# Antibody changes at the LECRK4 lectin domain

The target was the bulb-type lectin domain of LECRK4, a G-type lectin S-receptor-like serine/threonine-protein kinase from Oryza sativa subsp. indica.

Target sequence: QNISLGTSLTTQGPNNAWLSPSGDFAFGFRPIDGNSSFYLLAIWFNKISDKTATWYAKTSEQEPQPIQVPSGSILQFTSTGVLSLRDPTNREVWNPGATGAPYASMLDTGNFVIAAAGGSTISWETF

Starting antibody Fv, with heavy (HC) and light (LC) chains each numbered sequentially: VH: QVQLVQSGAEVKKPGASVKVSCKGSGYTFTSNYIHWVRQAPGQRLEWIGEIFPEYGTTKYNQKFKGRVTLTVDISASTAYMELSSLRSEDTAVYYCAREVYGSSGTPFLDIWGQGTLVTVSS VL: DVVMTQSPLSLPVTPGEPASISCRSSQSLYLYGYGSYLNWYLQKPGQSPQLLIYGASNRASGVPDRFSGSGSGTDFTLKISRVEAEDVGVYYCMQMFYLPFTFGQGTKVEIK

Here is the predicted structure of the unmutated complex.
């Protein structure tokens, strides 16, 4: 299913991930093993108990590090078509760089995609 | 002004339960975790658990697993801590505290309730 | 559980002199991009804890500049440049990185 403008995910609420149509994959806040107060923004296999991650957001440095966020963080797909991860102080900690997107999707392939303006092509993807 | 006001002192017998209330005012109650911390006489502070009022989601210190329940009443801007199967070792002052984030992005407990003495004696 | 160890546990001081309190964590409290999840509290006699320092080194609002915090990862220090009579009480470090959150044993500061 397509993710509409103006939707968001939170770490502490029931809406903490977007599922692929089959439910096999989830994109959202995954607790870090050994420390459930912190999260990755990740894709994981959703139908197994281990919730094995297949992707997670990393810093843009030459040696990328996992982005880890505290409880209280929010992932927003804004009304202007921007996907933005913010910490509890409203500081942006990750942004894939896509703008003007009409929608995003968590696909059954395990790929999360952000549509380009016009909606027919992909502006950004996790693959 | 931000305040957390707790219910009054309680005297309980072993095996009973106690429910302490913590009423928040001066801020948007649903926006912040409420933590519960206790301090037995002469002992260090000990974290019990936390609850996020908007969703009622909780995390507990496993030391208290099965005996502590944190709840909220959003309409009353009040958090509750219930501790069951009380023992003499549970004699302590129980505090609620509000979590906030500073400009660095790390959390802290900025406002504490006045404390509620719970005495467990036979 | 993460063990927080304070030193000294008792600290008698003369007014006007400096004081220093050490806090060590059994595990690193550092998160890249955020710093260390270590806070300092003062509990004055008969009162609730009050925040002094958050994130290892940031003074809370209204806290006098004679209080300073330093350190990162596992080793932290609270300093009082000139102790005043109102500074008596028990000082606690607290980590908010690993569940369950834990406090040090406390350092009792008193005027001698």
């Amino acid at each position: 299913q397509n993710i509409s403008l103006g939707t968001s995910l939170t770490t502490q609420g029931p809406n903490n991930a977007w599922l692929s149509p089959s439910g096999d994959f989830a994109f959202g806040f995954r607790p870090i093993d050994g420390n459930s107060s912190f999260y990755l923004l990740a894709i994981w296999f959703n139908k197994i108990s281990d919730k094995t991650a297949t992707w997670y957001a990393k810093t843009s440095e030459q040696e990328p590090q996992p982005i880890q966020v505290p409880s209280g963080s929010i992932l927003q797909f804004t009304s202007t078509g921007v996907l933005s991860l913010r910490d509890p102080t409203n500081r942006e900690v990750w942004n894939p760089g896509a703008t003007g997107a009409p929608y995003a999707s968590m696909l059954d392939t395990g790929n999360f995609v952000i549509a380009a303006a016009g909606g027919s092509t992909i502006s950004w993807e996790t693959f | 002004q931000v305040q957390l006001v707790q219910s009054g002192a309680e005297v309980k017998k072993p095996g009973a339960s106690v429910k302490v209330s913590c009423k928040g005012s001066g801020y948007t109650f649903t926006s912040n975790y409420i933590h519960w911390v206790r301090q037995a006489p002469g002992q260090r502070l000990e974290w019990i658990g936390e609850i996020f009022p908007e969703y009622g989601t909780t995390k507990y210190n496993q030391k208290f697993k099965g005996r502590v329940t944190l709840t909220v009443d959003i309409s009353a801007s009040t958090a509750y801590m219930e501790l069951s199967s009380l023992r003499s070792e549970d004699t302590a002052v129980y505090y609620c505290a509000r979590e906030v984030y500073g400009s660095s992005g790390t959390p802290f407990l900025d406002i504490w309730g006045q404390g509620t003495l719970v005495t467990v004696s036979s | 559980d993460v063990v927080m160890t304070q030193s000294p546990l008792s600290l008698p001081v003369t007014p006007g002199e400096p004081a220093s309190i050490s806090c060590r964590s059994s595990q690193s409290l550092y998160l890249y991009g955020y710093g260390s999840y270590l806070n300092w509290y003062l509990q004055k006699p008969g009162q609730s804890p009050q925040l002094l320092i958050y994130g290892a080194s940031n003074r809370a609002s209204g806290v006098p500049d004679r209080f300073s915090g330093s350190g990162s990862g596992t080793d932290f220090t609270l300093k009082i440049s000139r102790v005043e009579a109102e500074d008596v009480g028990v000082y606690y470090c607290m980590q908010m990185f690993y569940l369950p959150f834990t406090f040090g044993q406390g350092t009792k500061v008193e005027i001698k």

All structures and binding outcomes here were predicted by computation, and none was measured.

## The light-chain loops and CDR-H3

Trial 1 made the change LC F97→L in CDR-L3. The phenylalanine had rested against target F38, with its backbone hydrogen-bonded to target N35. Predicted affinity rose sharply, and this design became the template, the basis for further changes. Leucine still met target F38, but its backbone now bonded to target S37, and neighbouring LC Y98 also reached target F38. The smaller side chain probably let the loop settle more snugly, outweighing contacts lost elsewhere.

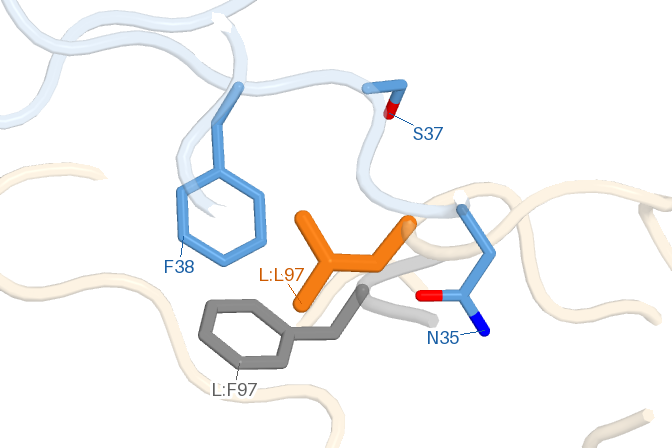
LC F97→L, with the old side chain in gray, the new one in orange, and target N35, S37 and F38 in blue. In every panel, a dashed line is a polar contact in that particular model; a bond that most other predictions lack is treated as absent in the text.

Trial 2 combined HC S103→E in CDR-H3 with LC Y37→F in CDR-L1. The old residues had only grazed target T89 and P70, respectively. The pair was predicted to be very harmful and was dropped. The antibody could no longer be placed reliably, a result that such faint original contacts did not explain.

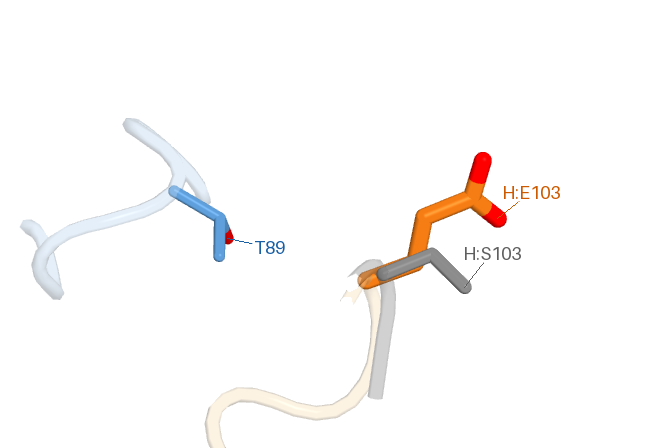
HC S103→E near target T89, with the old binder laid onto the new pose.

Trial 3 paired HC T57→E in CDR-H2 with HC Y101→F in CDR-H3. The threonine had hydrogen-bonded to the backbone of target Q12 and touched G13 and P14, while the tyrosine had bonded to the backbone of target S71 and touched P88. This was a far poorer predicted binder, so the template stood. Its pose was uncertain. Losing hydroxyls that gripped the target's backbone may have mattered, but neither change could be blamed alone.

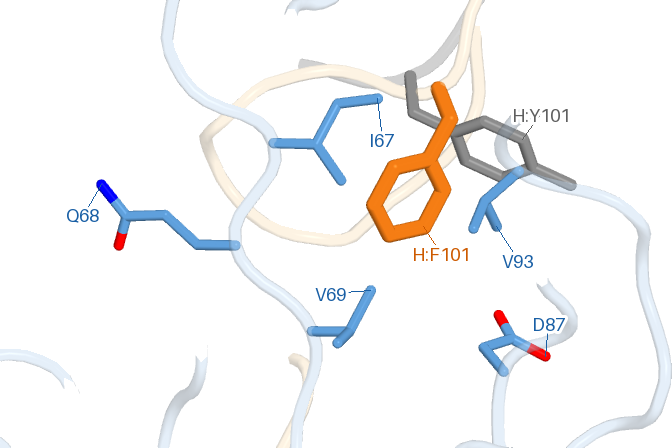
HC Y101→F with target I67, Q68, V69, D87 and V93, the old binder overlaid on the new pose.

Trial 4 tested LC G33→R in CDR-L1, where glycine had brushed target R91. Predicted affinity stayed about level, and the change was not kept. Arginine formed a salt bridge with target E61 but also approached the positive target R91, so attraction and repulsion may have cancelled.

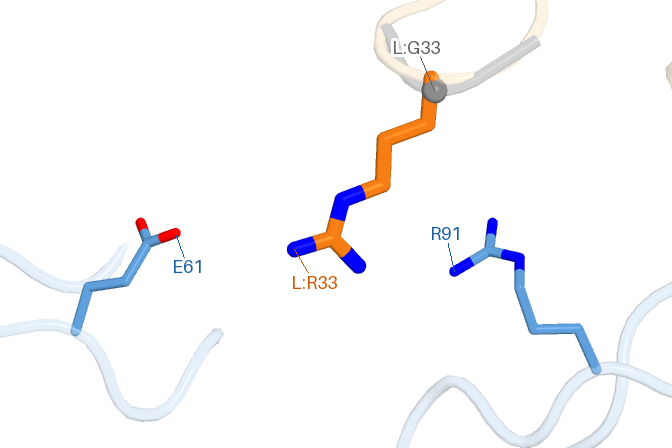
LC G33→R with target E61 and R91.

Trial 5 introduced HC E99→Q at a CDR-H3 position with no lasting target contact. The modelled interaction got stronger, and the change entered the template. Glutamine made no lasting contact either. Removing a negative charge while keeping a similar shape may have helped the loop indirectly, though the contacts offered no explanation.

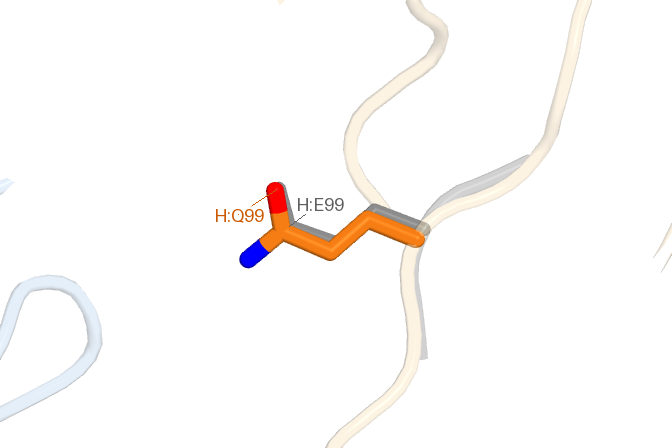
HC E99→Q, with no target residue close enough to draw.

In trial 6, HC G105→D replaced a CDR-H3 glycine that had lightly touched target P70, P88 and T89. Predicted affinity fell steeply, and glycine stayed. No dependable pose emerged. Aspartate may have crowded a charge against the prolines, or prevented a backbone shape that glycine allowed.

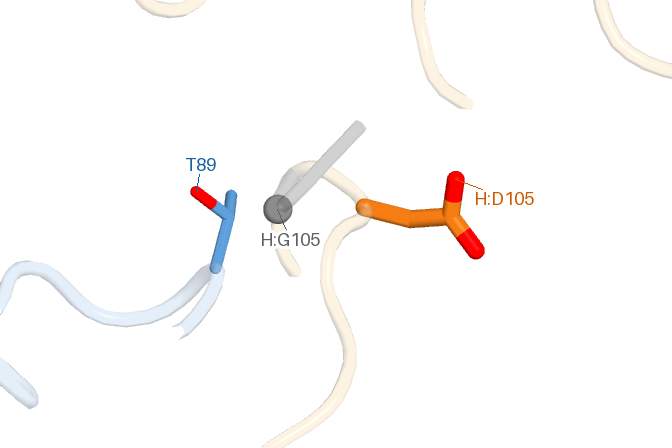
HC G105→D near target T89, with the old binder superimposed on the new pose.

Trial 7 brought HC S103→E and LC G33→R together. The serine had skimmed target T89, and the glycine had no consistent partner in this template. The pair was predicted to be helpful, and both changes were carried forward. Glutamate still only skimmed target T89, arginine found no steady partner, and LC Y98 lost its contact with target N35. These contacts did not account for the gain, and neither change had been tested alone on this template.

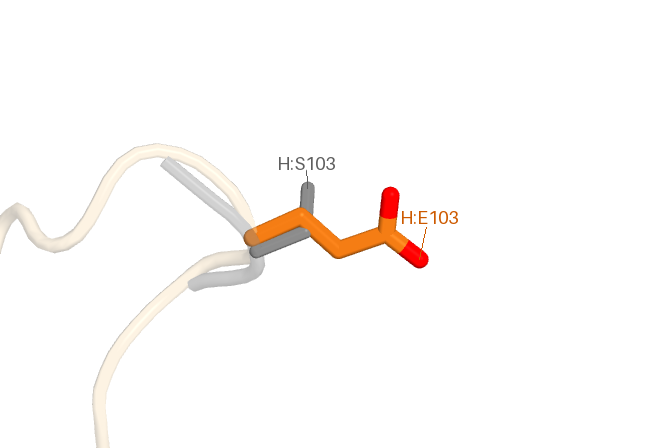
HC S103→E, with no target residue near enough to show.

## CDR-H1 and CDR-H2 around target Q12 and Y39

Trial 8 joined HC Y33→D in CDR-H1 to HC Y55→F in CDR-H2. HC Y33 had leaned on target Q12 and hydrogen-bonded to target S71, while HC Y55 had covered target Q12, G13 and P14. The pair was predicted to be harmless but no improvement, and was set aside. Aspartate scarcely reached target Q12, whereas phenylalanine preserved the packing, suggesting that the ring at HC 55 could work without its hydroxyl.

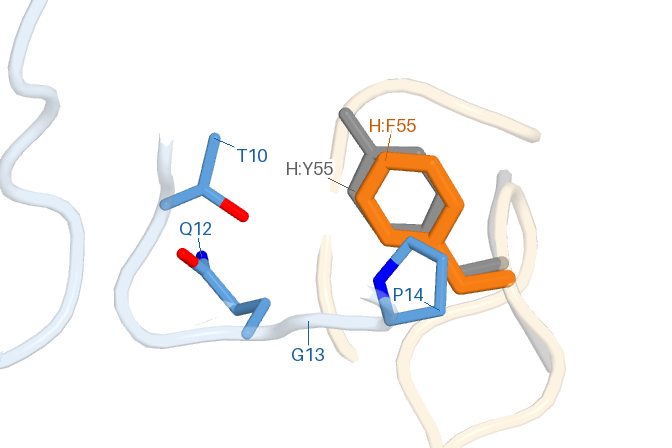
HC Y55→F with target T10, Q12, G13 and P14.

Trial 9 took HC Y33→D alone, again replacing the tyrosine that met target Q12 and S71. The modelled interaction was essentially unchanged, and the template was retained. Only a faint touch on target Q12 remained, while LC L31 gained contact with target P70. The tyrosine's hydrogen bond was apparently dispensable, or its loss was offset elsewhere.

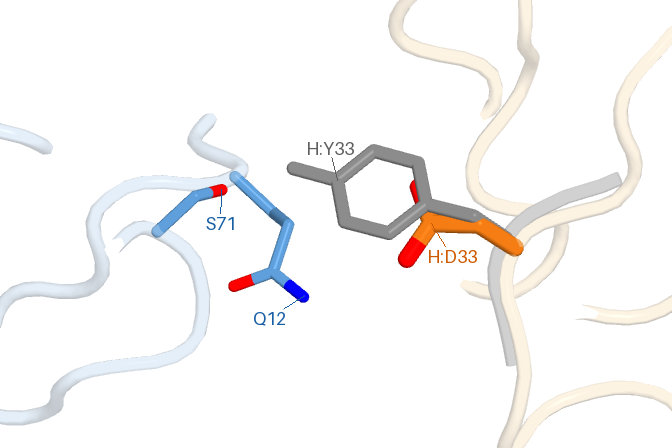
HC Y33→D with target Q12 and S71.

Trial 10 made HC F52→S in CDR-H2, removing a ring that had pressed against target Q12. The result was a poorer predicted binder and was discarded. Serine made no steady contact, and HC Y55 also lost touch with target Q12, although HC E50 gained a hydrogen bond to it. That bond probably could not replace the aromatic packing.

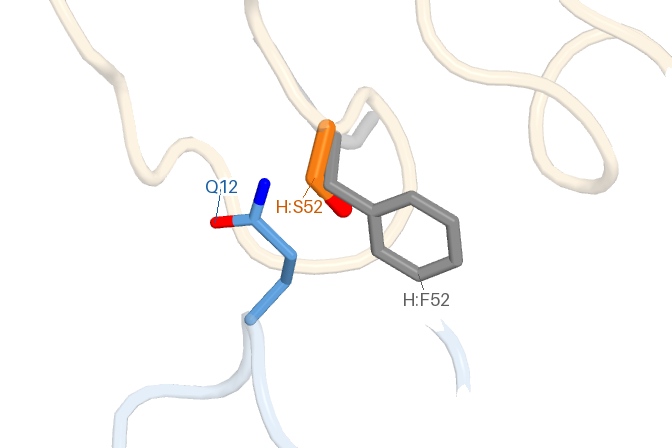
HC F52→S with target Q12.

Trial 11 tried HC K59→F, where the CDR-H2 lysine had hydrogen-bonded to target Y39. The modelled interaction got weaker, so lysine remained. Phenylalanine made only glancing contact with target Y39, and the bond from HC Y33 to target S71 disappeared. A rigid, nonpolar ring was likely a poor substitute for a flexible hydrogen-bond donor.

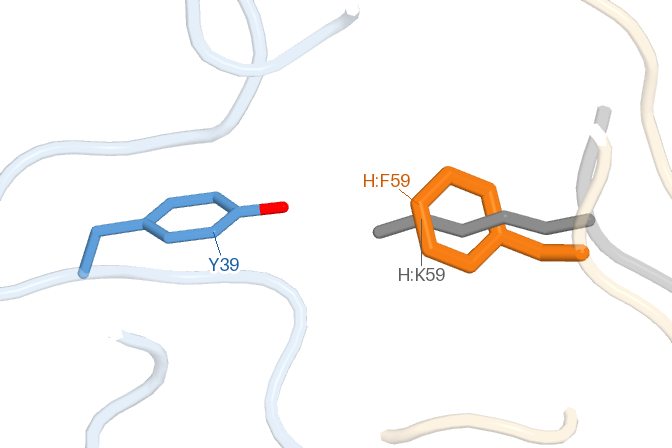
HC K59→F with target Y39.

Trial 12 coupled HC Y55→T with LC L31→S in CDR-L1. The tyrosine had lain across target Q12, G13 and P14, and the leucine against target F38 and Q68. Predicted affinity fell a long way, and neither change was kept. The binding geometry became uncertain. Shrinking both side chains plausibly removed too much packing surface, although their separate effects were unknown.

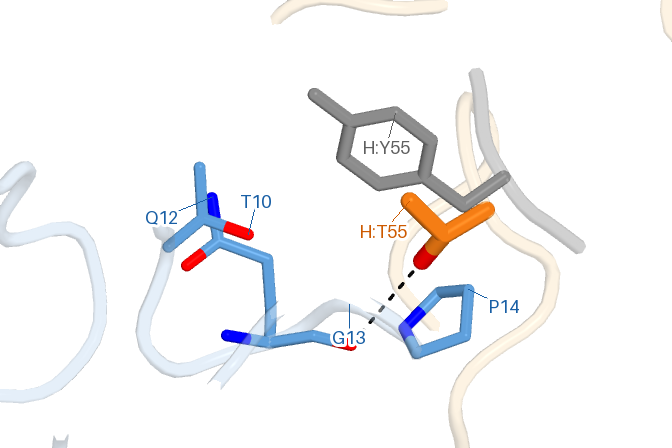
HC Y55→T with target T10, Q12, G13 and P14.

## CDR-L1 and CDR-H3 around target P70 and R91

Trial 13 examined LC R33→T, where the template's arginine had no persistent target contact. Predicted affinity hardly moved, and arginine stayed. Both threonine and LC Y34 gained hydrogen bonds to target R91. Such bonds may have done little more than replace bonds to water.

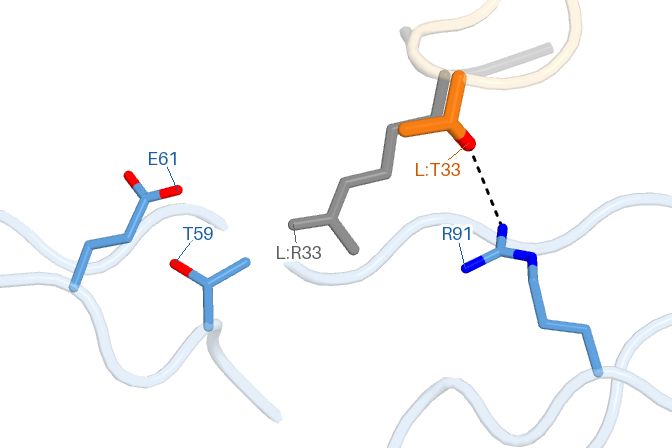
LC R33→T with target T59, E61 and R91.

Trial 14 isolated HC Y101→F, at the tyrosine that had bonded to the backbone of target S71 and rested on target P88. The change was predicted to be harmful and was left out. Phenylalanine lay against both residues but could not make the hydrogen bond. Since only a hydroxyl had been removed, that bond was the likely missing piece.

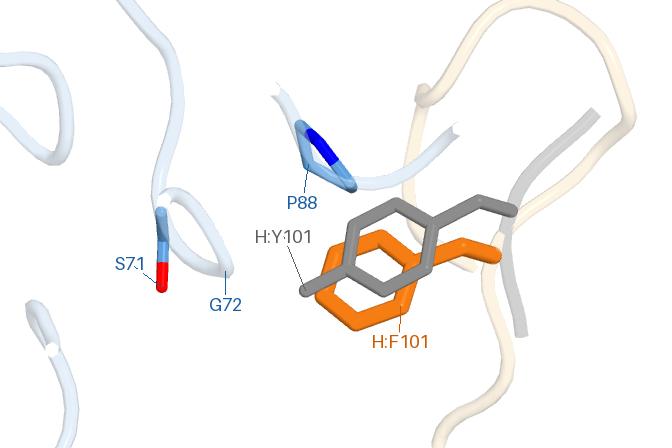
HC Y101→F with target S71, G72 and P88.

Trial 15 combined HC P107→T in CDR-H3 with LC Y37→F. The proline had no regular target contact, and the tyrosine had just reached target P70. Predicted affinity rose slightly, and both changes joined the template. Threonine found no steady partner, while phenylalanine settled against target P70. A nonpolar ring suits proline, but altered CDR-H3 flexibility could also have contributed. The template now held both changes from trial 2, suggesting that their effect depended on the surrounding sequence.

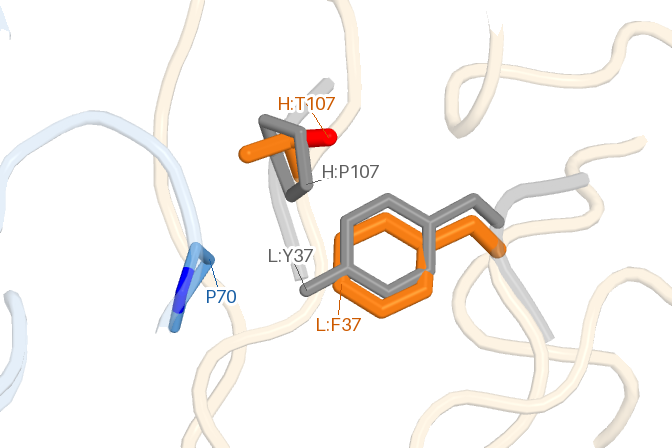
LC Y37→F and HC P107→T, with target P70.

## The whole interface

The design from trial 15 was the best overall, a far better predicted binder than the start, with a confidently modelled interface. It carried HC E99→Q, S103→E and P107→T, together with LC G33→R, Y37→F and F97→L.

Final sequence: VH: QVQLVQSGAEVKKPGASVKVSCKGSGYTFTSNYIHWVRQAPGQRLEWIGEIFPEYGTTKYNQKFKGRVTLTVDISASTAYMELSSLRSEDTAVYYCARQVYGESGTTFLDIWGQGTLVTVSS VL: DVVMTQSPLSLPVTPGEPASISCRSSQSLYLYRYGSFLNWYLQKPGQSPQLLIYGASNRASGVPDRFSGSGSGTDFTLKISRVEAEDVGVYYCMQMLYLPFTFGQGTKVEIK

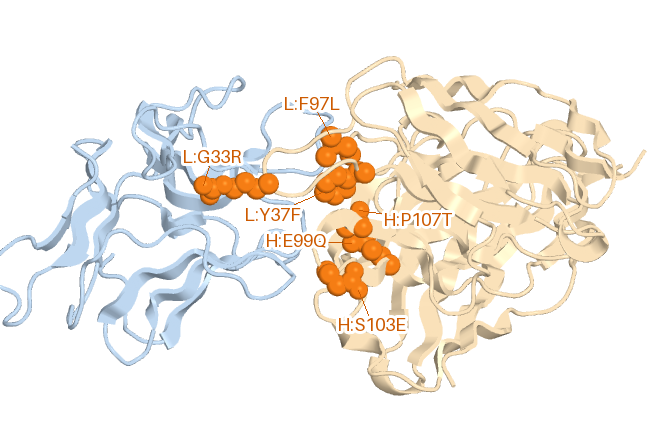
The final complex, with the target in pale blue, the binder in pale orange, and side chains that differ from the start as orange spheres.

On the light chain, the predictions favored leucine at LC 97, against target F38 and with its backbone bonded to target S37. LC L31 also covered target F38, LC Y34 and F37 met target P70, and LC R33 formed a salt bridge with target E61 in the final model, although none of these was individually shown to be necessary.

On the heavy chain, they favored an aromatic ring at HC 52, and probably at HC 55, against the loop around target Q12. They also favored hydrogen-bond donors: lysine at HC 59 for target Y39, tyrosine at HC 101 for the backbone of target S71, and possibly threonine at HC 57. Within CDR-H3, neutral glutamine was preferred at HC 99 and glycine at HC 105. HC 33 and LC 33 tolerated quite different side chains.

The predictions argued against aspartate at HC 105, serine at HC 52, phenylalanine at HC 59 or HC 101, and shrinking HC 55 and LC 31 together. Overall, they favored nonpolar packing over the target's loops, held in place by hydrogen bonds to its backbone.